# Minibinder variants against 6-carboxy-5,6,7,8-tetrahydropterin synthase

The target was 6-carboxy-5,6,7,8-tetrahydropterin synthase from a Gammaproteobacteria bacterium.

Target sequence: MEIYTLTTFVEFSSAHILNGHKGQCKQMHGHNWKVEVEVCGNKLDNIGMVMDFKEIKKSTNNIVGELDHEFLNDLEPFKEKNPTAENIAKYIFGRLNEVLSPRDVKVKSIKLWETERSAVKYTE

Starting binder: SLKKLRRARKWKRYKKLFDQFEEQYLENVEKKKNSTSSEDIEYYRSEADNAMTIMKTMKVLMKKNQ

A model of the two together, with the target as the first chain:
Amino acid sequence: MEIYTLTTFVEFSSAHILNGHKGQCKQMHGHNWKVEVEVCGNKLDNIGMVMDFKEIKKSTNNIVGELDHEFLNDLEPFKEKNPTAENIAKYIFGRLNEVLSPRDVKVKSIKLWETERSAVKYTE
Amino acid sequence: SLKKLRRARKWKRYKKLFDQFEEQYLENVEKKKNSTSSEDIEYYRSEADNAMTIMKTMKVLMKKNQ
């Protein structure tokens, strides 16, 4: 069975504190996050696309826009969970998969770059 | 109103953080300028970038709570 994987990127910036972090319990950190999104499907429309990249990017931007220029610890998803890269990636994954559920596609992964060299990739 | 009082308290908190990280930003920029090793230069650049991102975030949050 043929599967196509579409990849696009969005960005957002935020501040957070990680409670219980080793060494120093907490210092505020600022990150310019890069979000790499993989969406997959096995059906092409009449012009040969799985899905328009603009739609993936728009849906993802709507979700990360809730996080952009925010203190993440004050947001509902992160009141009971530290806003770690792992928990942020999982949150974006779940929200995007829910938004895209009416389409015949699935979110394959969210890769969240904390720095230019360090990322968490979340899949299910 | 209670909502207005909560916004004023948040504004003051974000202003204090903005000022704190502005100071950190300026300190790291100065330390970067005075450094000669590539490791120290990258460290202070990274710390300055961290502080600038926080400052921008606090500025947006202050605007939301005016």

All structures and changes in binding described here came from computation, not from measurement.

## Around the target's His69 to Asp74

The first variant swapped Leu61 to Tyr in the binder's helix 2, and predicted binding was weaker. Leucine had rested against the target's Glu70. Tyrosine kept that contact, added Phe71 and formed hydrogen bonds to Glu70 and the Phe71 backbone. Elsewhere, however, the binder lost contacts, including those from Arg13 to the target's Asp74 and from Leu17 to its Met28. Fitting the larger ring may have cost more than the new bonds returned.

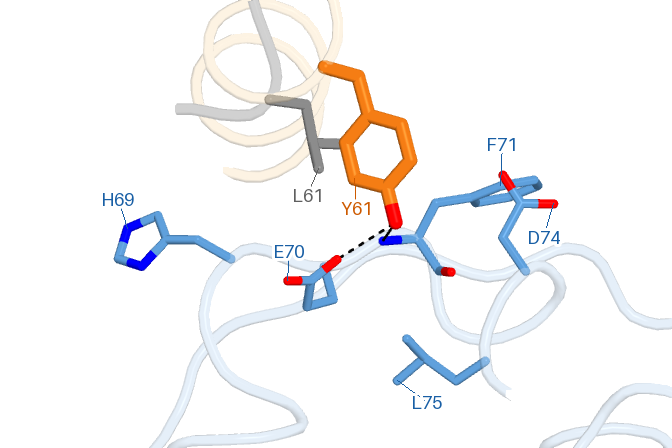
Leu61 to Tyr near the target's Glu70 and Phe71, with the old side chain in gray, the new one in orange and target residues in blue. Dashes in these pictures mark polar contacts in a single prediction; the text goes by what most predictions agree on, which may be fewer bonds.

Val60 to Glu together with Leu61 to Met ranked far worse. The original pair had lain against the target's His69 and Glu70, but the variant could not be placed reliably. A new negative charge near Glu70 was one possible cause, though the two swaps could not be separated.

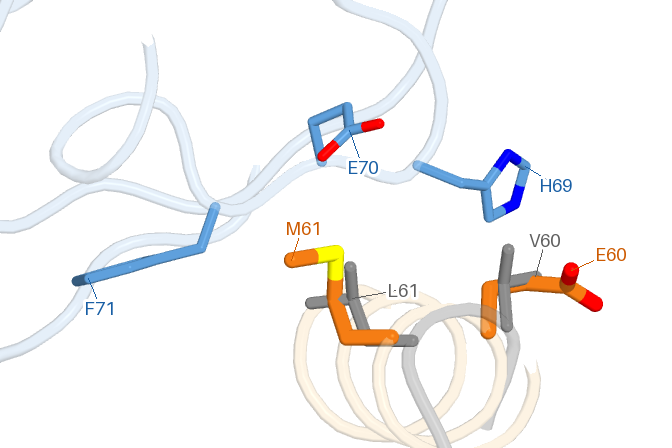
Val60 to Glu and Leu61 to Met, with the target's His69, Glu70 and Phe71.

In helix 1, Arg13 to Leu and Tyr14 to Glu were jointly predicted to be very harmful. Arg13 had formed a salt bridge with the target's Asp74, which Tyr14 only grazed. No dependable binding position emerged, perhaps because an acidic residue now lay near Asp74 with no arginine to offset it.

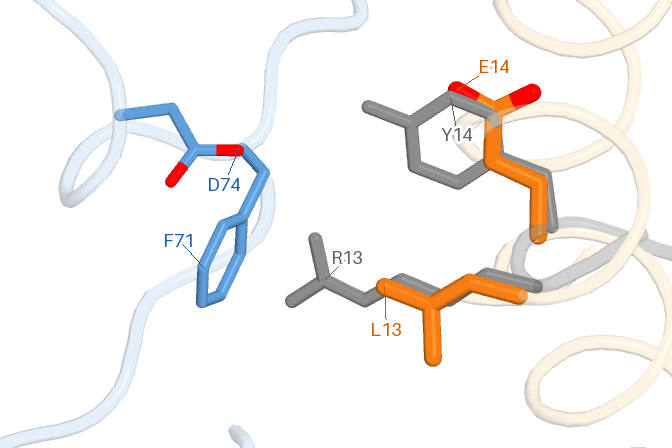
Arg13 to Leu and Tyr14 to Glu, with the target's Phe71 and Asp74.

## Along the target's Met28 to Asn32

Swapping Asn50 to Arg in helix 2 left predicted binding about the same. Asparagine had hydrogen-bonded to the backbone of the target's Gly30. The longer, positive arginine reached Glu116 for a salt bridge and made a backbone hydrogen bond with Asn32. The binder shifted, and its Lys10 replaced Arg13 as the partner of Asp74. Gains and losses apparently cancelled, and the starting design remained the baseline.

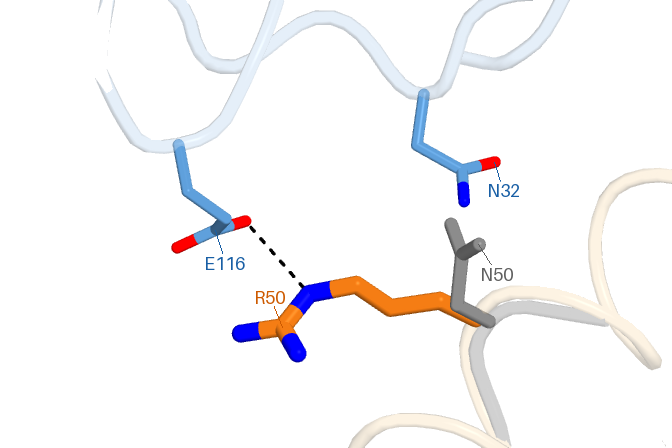
Asn50 to Arg near the target's Asn32 and Glu116, with the old binder overlaid on the new pose.

One helical turn along, Ile54 to Met was expected to hurt. Isoleucine had covered the target's Met28, His29 and Gly30, whereas methionine lay over Gly30, His31 and Asn32. The binder moved, losing the Asn50 hydrogen bond and the contact between Phe21 and Met28. A compact, branched side chain probably held this spot better than a long, flexible one.

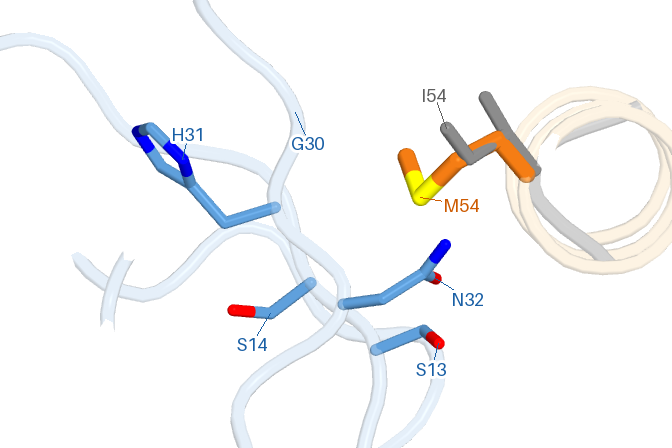
Ile54 to Met beside the target's Gly30, His31 and Asn32, with the old binder overlaid on the new pose.

With Thr53 to Gln and Ile54 to Ser, predicted binding was much weaker. Thr53 had touched the target's Gly30 and His31 and hydrogen-bonded to Asn32, right beside the patch that Ile54 covered. The variant had no trustworthy docked structure. Two polar replacements may have left too little hydrophobic surface here, but neither could be blamed individually.

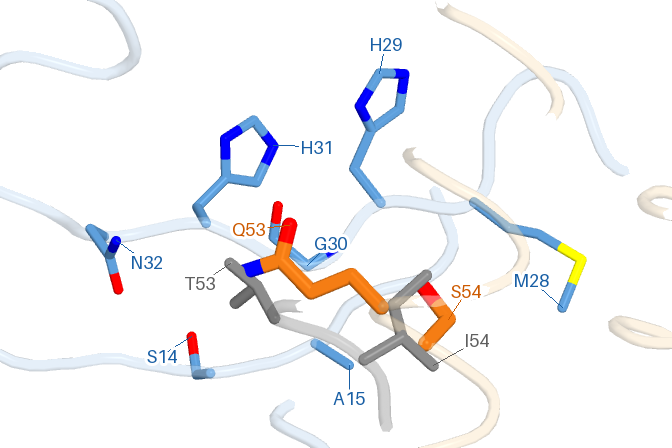
Thr53 to Gln and Ile54 to Ser, with the target's Met28 through Asn32.

The single swap Thr53 to Val ranked better. Valine has nearly the shape of threonine, with a methyl in place of the hydroxyl. It kept the contacts with the target's Gly30 and His31 and gave up the hydrogen bond to Asn32. That bond may not have repaid the cost of taking a hydroxyl out of water. This variant became the baseline.

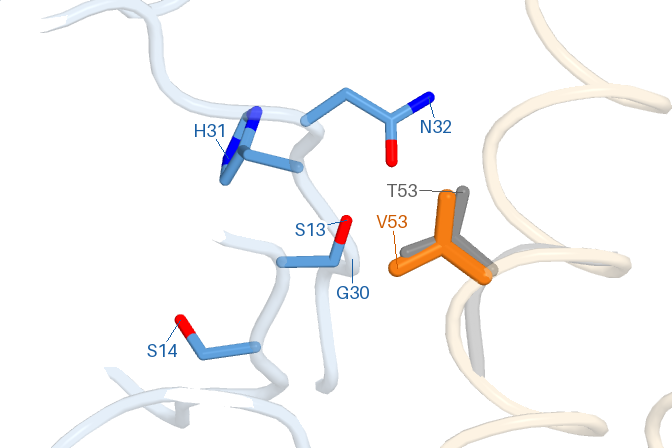
Thr53 to Val, with the target's Gly30, His31 and Asn32.

## Helix 1 opposite Asp74 and Met28

On its own, Arg13 to Leu was predicted to be harmless. The salt bridge to the target's Asp74 disappeared, and leucine found no lasting partner. The bridge therefore seemed dispensable, which pointed to Tyr14 to Glu, or the combination, as the trouble in the earlier double swap. The baseline kept its arginine.

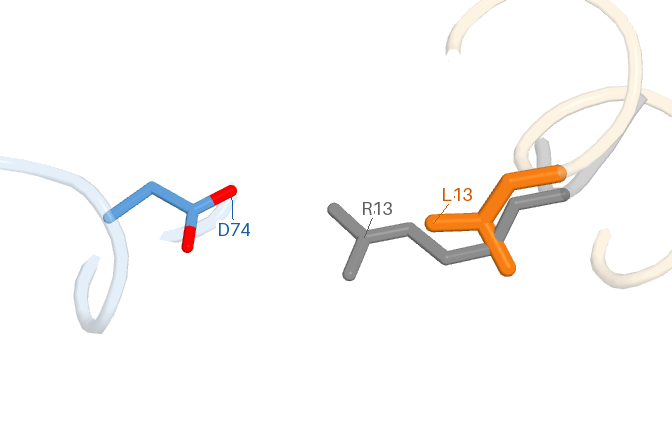
Arg13 to Leu, with the target's Asp74.

Phe21 to Gln, paired with Lys56 to Glu in helix 2, made little difference to the ranking. Glutamine lost the contact that the phenyl ring had made with the target's Met28, while position 56 only brushed His69 with either charge. Binder Asn50 gained a contact with His29. Neither original side chain looked essential, and neither swap was kept.

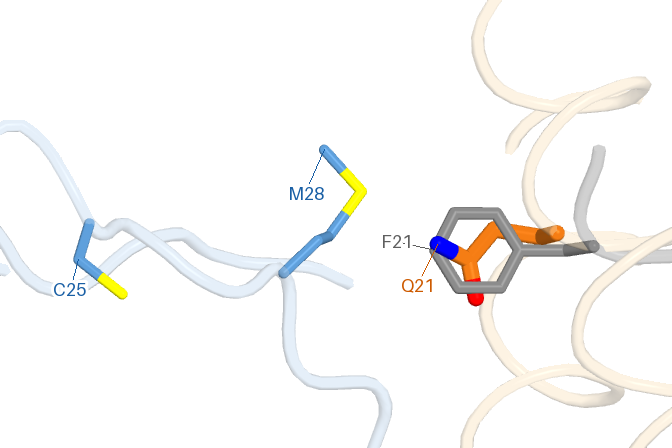
Phe21 to Gln, with the target's Cys25 and Met28.

## Helix 2 opposite Gly30 and Ser14

The next variant combined Asn50 to Ser with Thr57 to Val, and predicted binding was much stronger. The shorter serine preserved the hydrogen bond to the target's Gly30 backbone. Valine touched His69 and Glu70, as threonine had, and added Ser14. Replacing another interface hydroxyl with a methyl may have improved the packing, although serine could also have been responsible. Both swaps entered the baseline.

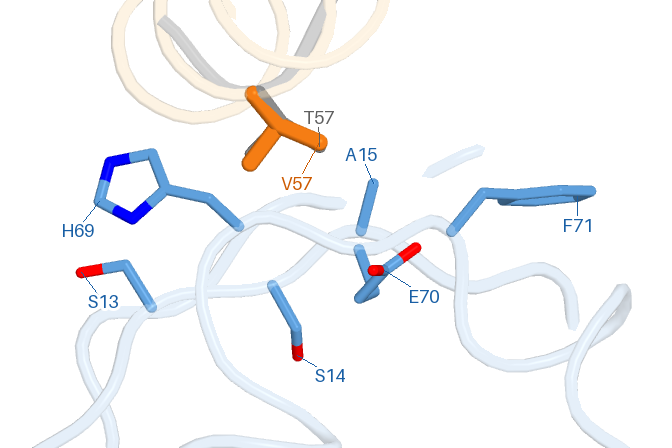
Thr57 to Val, with the target's Ser14, His69 and Glu70.

Ser50 to Tyr ranked far worse. The hydrogen bond to the target's Gly30 was lost, and the ring made only glancing contact with Gly30, His31 and Thr115. Size alone was an unlikely explanation, since arginine had been tolerated here. The rigid ring apparently could neither bond to the nearby backbone nor reach a substitute partner.

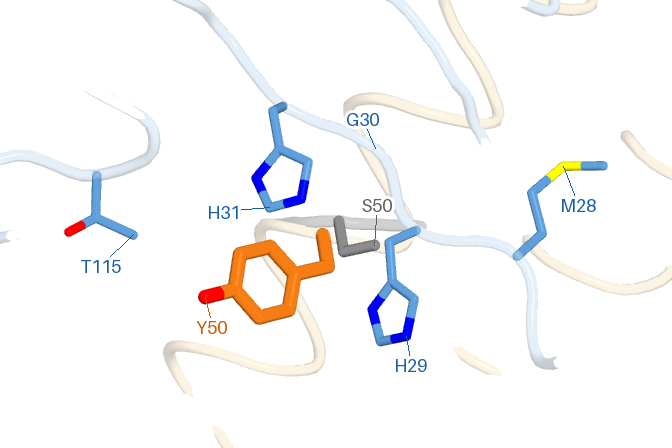
Ser50 to Tyr, with the target's Gly30, His31 and Thr115.

## The edges of the interface

Predicted binding was essentially unchanged by Leu17 to Ala in helix 1 plus Glu47 to Lys in helix 2. Alanine retained only a trace of leucine's contact with the target's Met28. Position 47 stayed peripheral, skimming His29 as glutamate and Gln27 as lysine. Leu17 seemed to contribute little, unless the second swap masked its loss. The baseline stood.

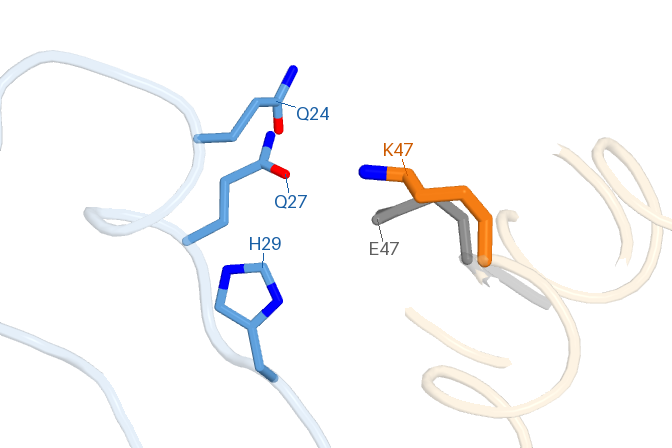
Glu47 to Lys, with the target's Gln27 and His29.

Gln24 to Met in helix 1 and Lys64 to Glu near the end of helix 2 were together expected to hurt. Position 24 lost only a faint contact with the target's Gln27. At position 64, a salt bridge with Glu70 gave way to two negative charges close together. That repulsion was the likelier cause, though it was not tested alone.

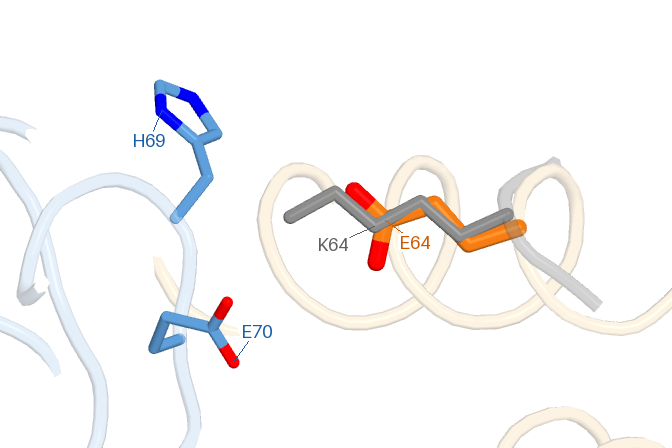
Lys64 to Glu, with the target's His69 and Glu70.

Glu27 to Asp, in helix 1, was predicted to be neutral and was not adopted. The swap shortened the side chain while keeping its charge, and neither residue made persistent contact with the target.

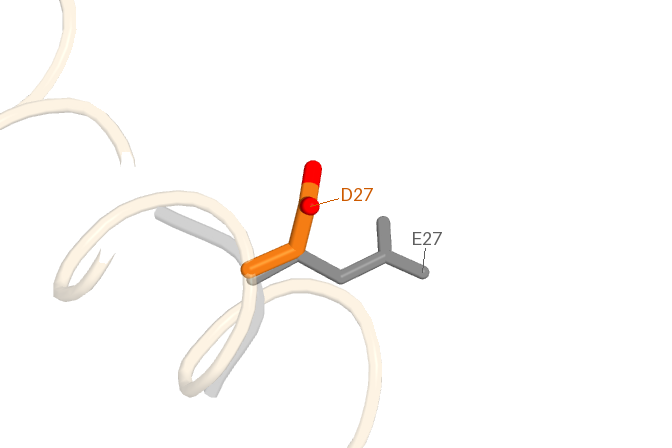
Glu27 to Asp, with no target residue near enough to be drawn.

## Around the target's Met28 and Phe71

Ile54 to Val ranked about level with the baseline. One carbon smaller, valine still lay against the target's Met28 and His29 but no longer reached Gly30. This fitted the idea that a branched hydrophobic shape mattered more here than exact size. Isoleucine stayed.

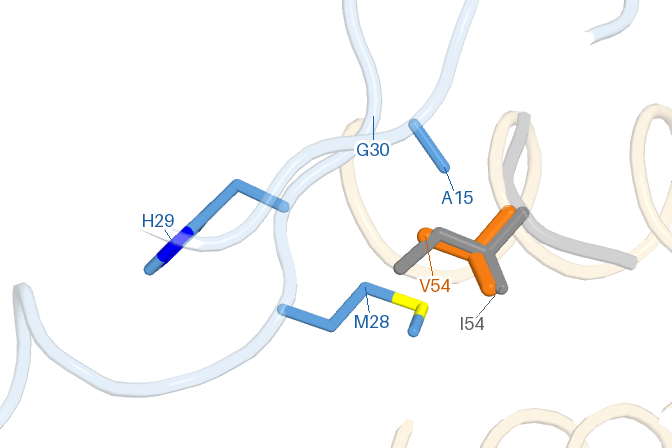
Ile54 to Val, with the target's Met28, His29 and Gly30.

Arg13 to Lys was expected neither to help nor to hurt. In this baseline, arginine touched the target's Phe71 as well as pairing with Asp74, and lysine kept only the salt bridge. As with leucine, the position appeared forgiving, and arginine was retained.

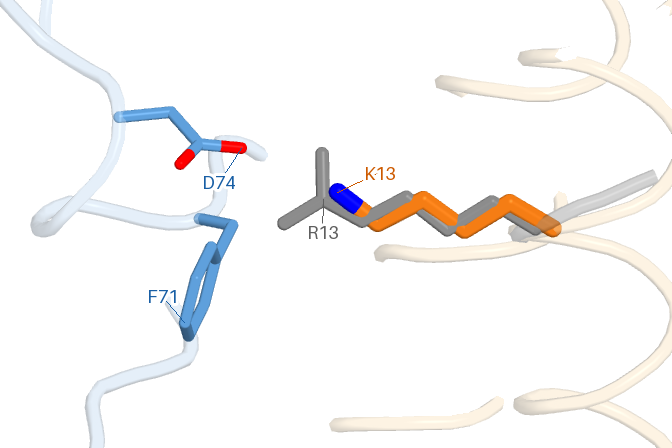
Arg13 to Lys, with the target's Phe71 and Asp74.

With Leu17 to Phe, predicted binding was stronger. Both side chains rested on the target's Met28, and the binder's Met58 now also reached Phe71. Aromatic rings pair well with methionine, and the broader side chain may have filled space that leucine and alanine both left open. This became the new baseline.

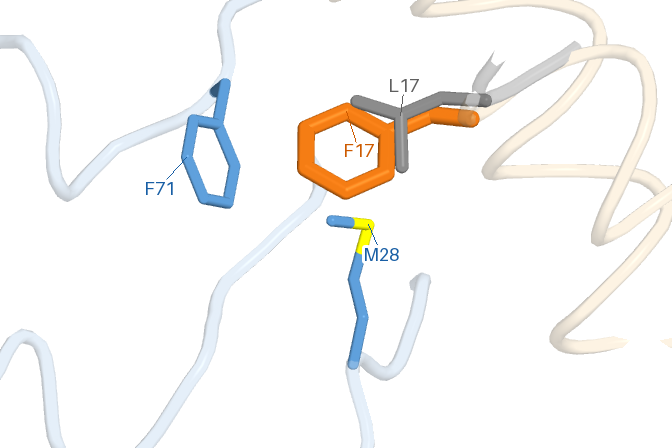
Leu17 to Phe, with the target's Met28 and Phe71.

Leu61 to Pro was predicted to be strongly harmful. Leucine had covered the target's Glu70 and Phe71, while proline touched only His69. The binder repositioned, bringing Lys10 and Trp11 up to Glu70 and pulling Phe17 off Met28. Proline lacks the backbone NH needed for helical hydrogen bonding, so it probably distorted helix 2 as well as shrinking the contact.

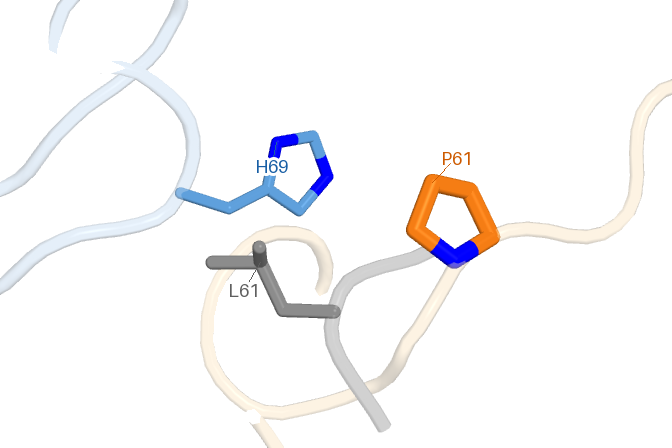
Leu61 to Pro near the target's His69, with the old binder overlaid on the new pose.

Val53 to Asn with Leu61 to Ile also ranked far worse. Asparagine left valine's place on the target's Gly30 and His31 and only just reached Asn32. Isoleucine kept leucine's partners and added His69, but the binder shifted, losing the Ser50 hydrogen bond and the contact between Ile54 and Met28. A polar residue at 53 was a plausible culprit, though the different branching at 61 could have contributed.

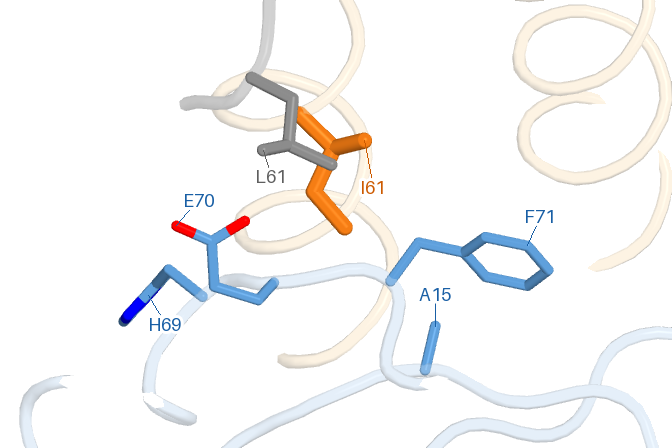
Leu61 to Ile, with the target's His69, Glu70 and Phe71.

## The resulting interface

The best design carried four swaps: Leu17 to Phe, Asn50 to Ser, Thr53 to Val and Thr57 to Val. It ranked far better than the starting design, and its interface was predicted with confidence.

Final binder: SLKKLRRARKWKRYKKFFDQFEEQYLENVEKKKNSTSSEDIEYYRSEADSAMVIMKVMKVLMKKNQ

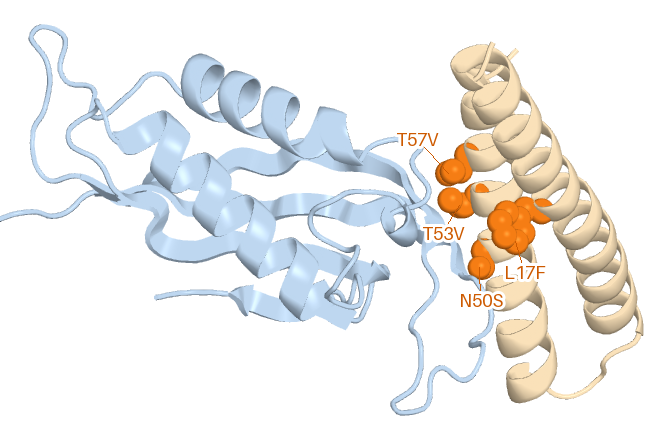
The final complex, with the target in pale blue, the binder in pale orange and the side chains that differ from the start as orange spheres.

## What the predictions favored

The predictions favored a compact hydrophobic face on binder helix 2. This meant valine at 53 against the target's Gly30 and His31, isoleucine or valine at 54 against Met28 and His29, and leucine at 61 against Glu70 and Phe71. Valine at 57, against Ser14, His69 and Glu70, was favored together with serine at 50, which hydrogen-bonded to the Gly30 backbone. On helix 1, phenylalanine at 17 was preferred over leucine against Met28. A positive residue at 64 appeared to suit the target's Glu70, while binder positions 13, 21, 27, 47 and 56 tolerated change.

The predictions disfavored tyrosine at 50, methionine at 54, and tyrosine or proline at 61. With less certainty, because these swaps came in pairs, they also argued against polar replacements at 53 and 54 and against acidic residues at 14, 60 and 64, near the target's Glu70 and Asp74. Added hydrogen bonds or salt bridges did not reliably improve predicted binding, whereas close nonpolar packing featured in every gain.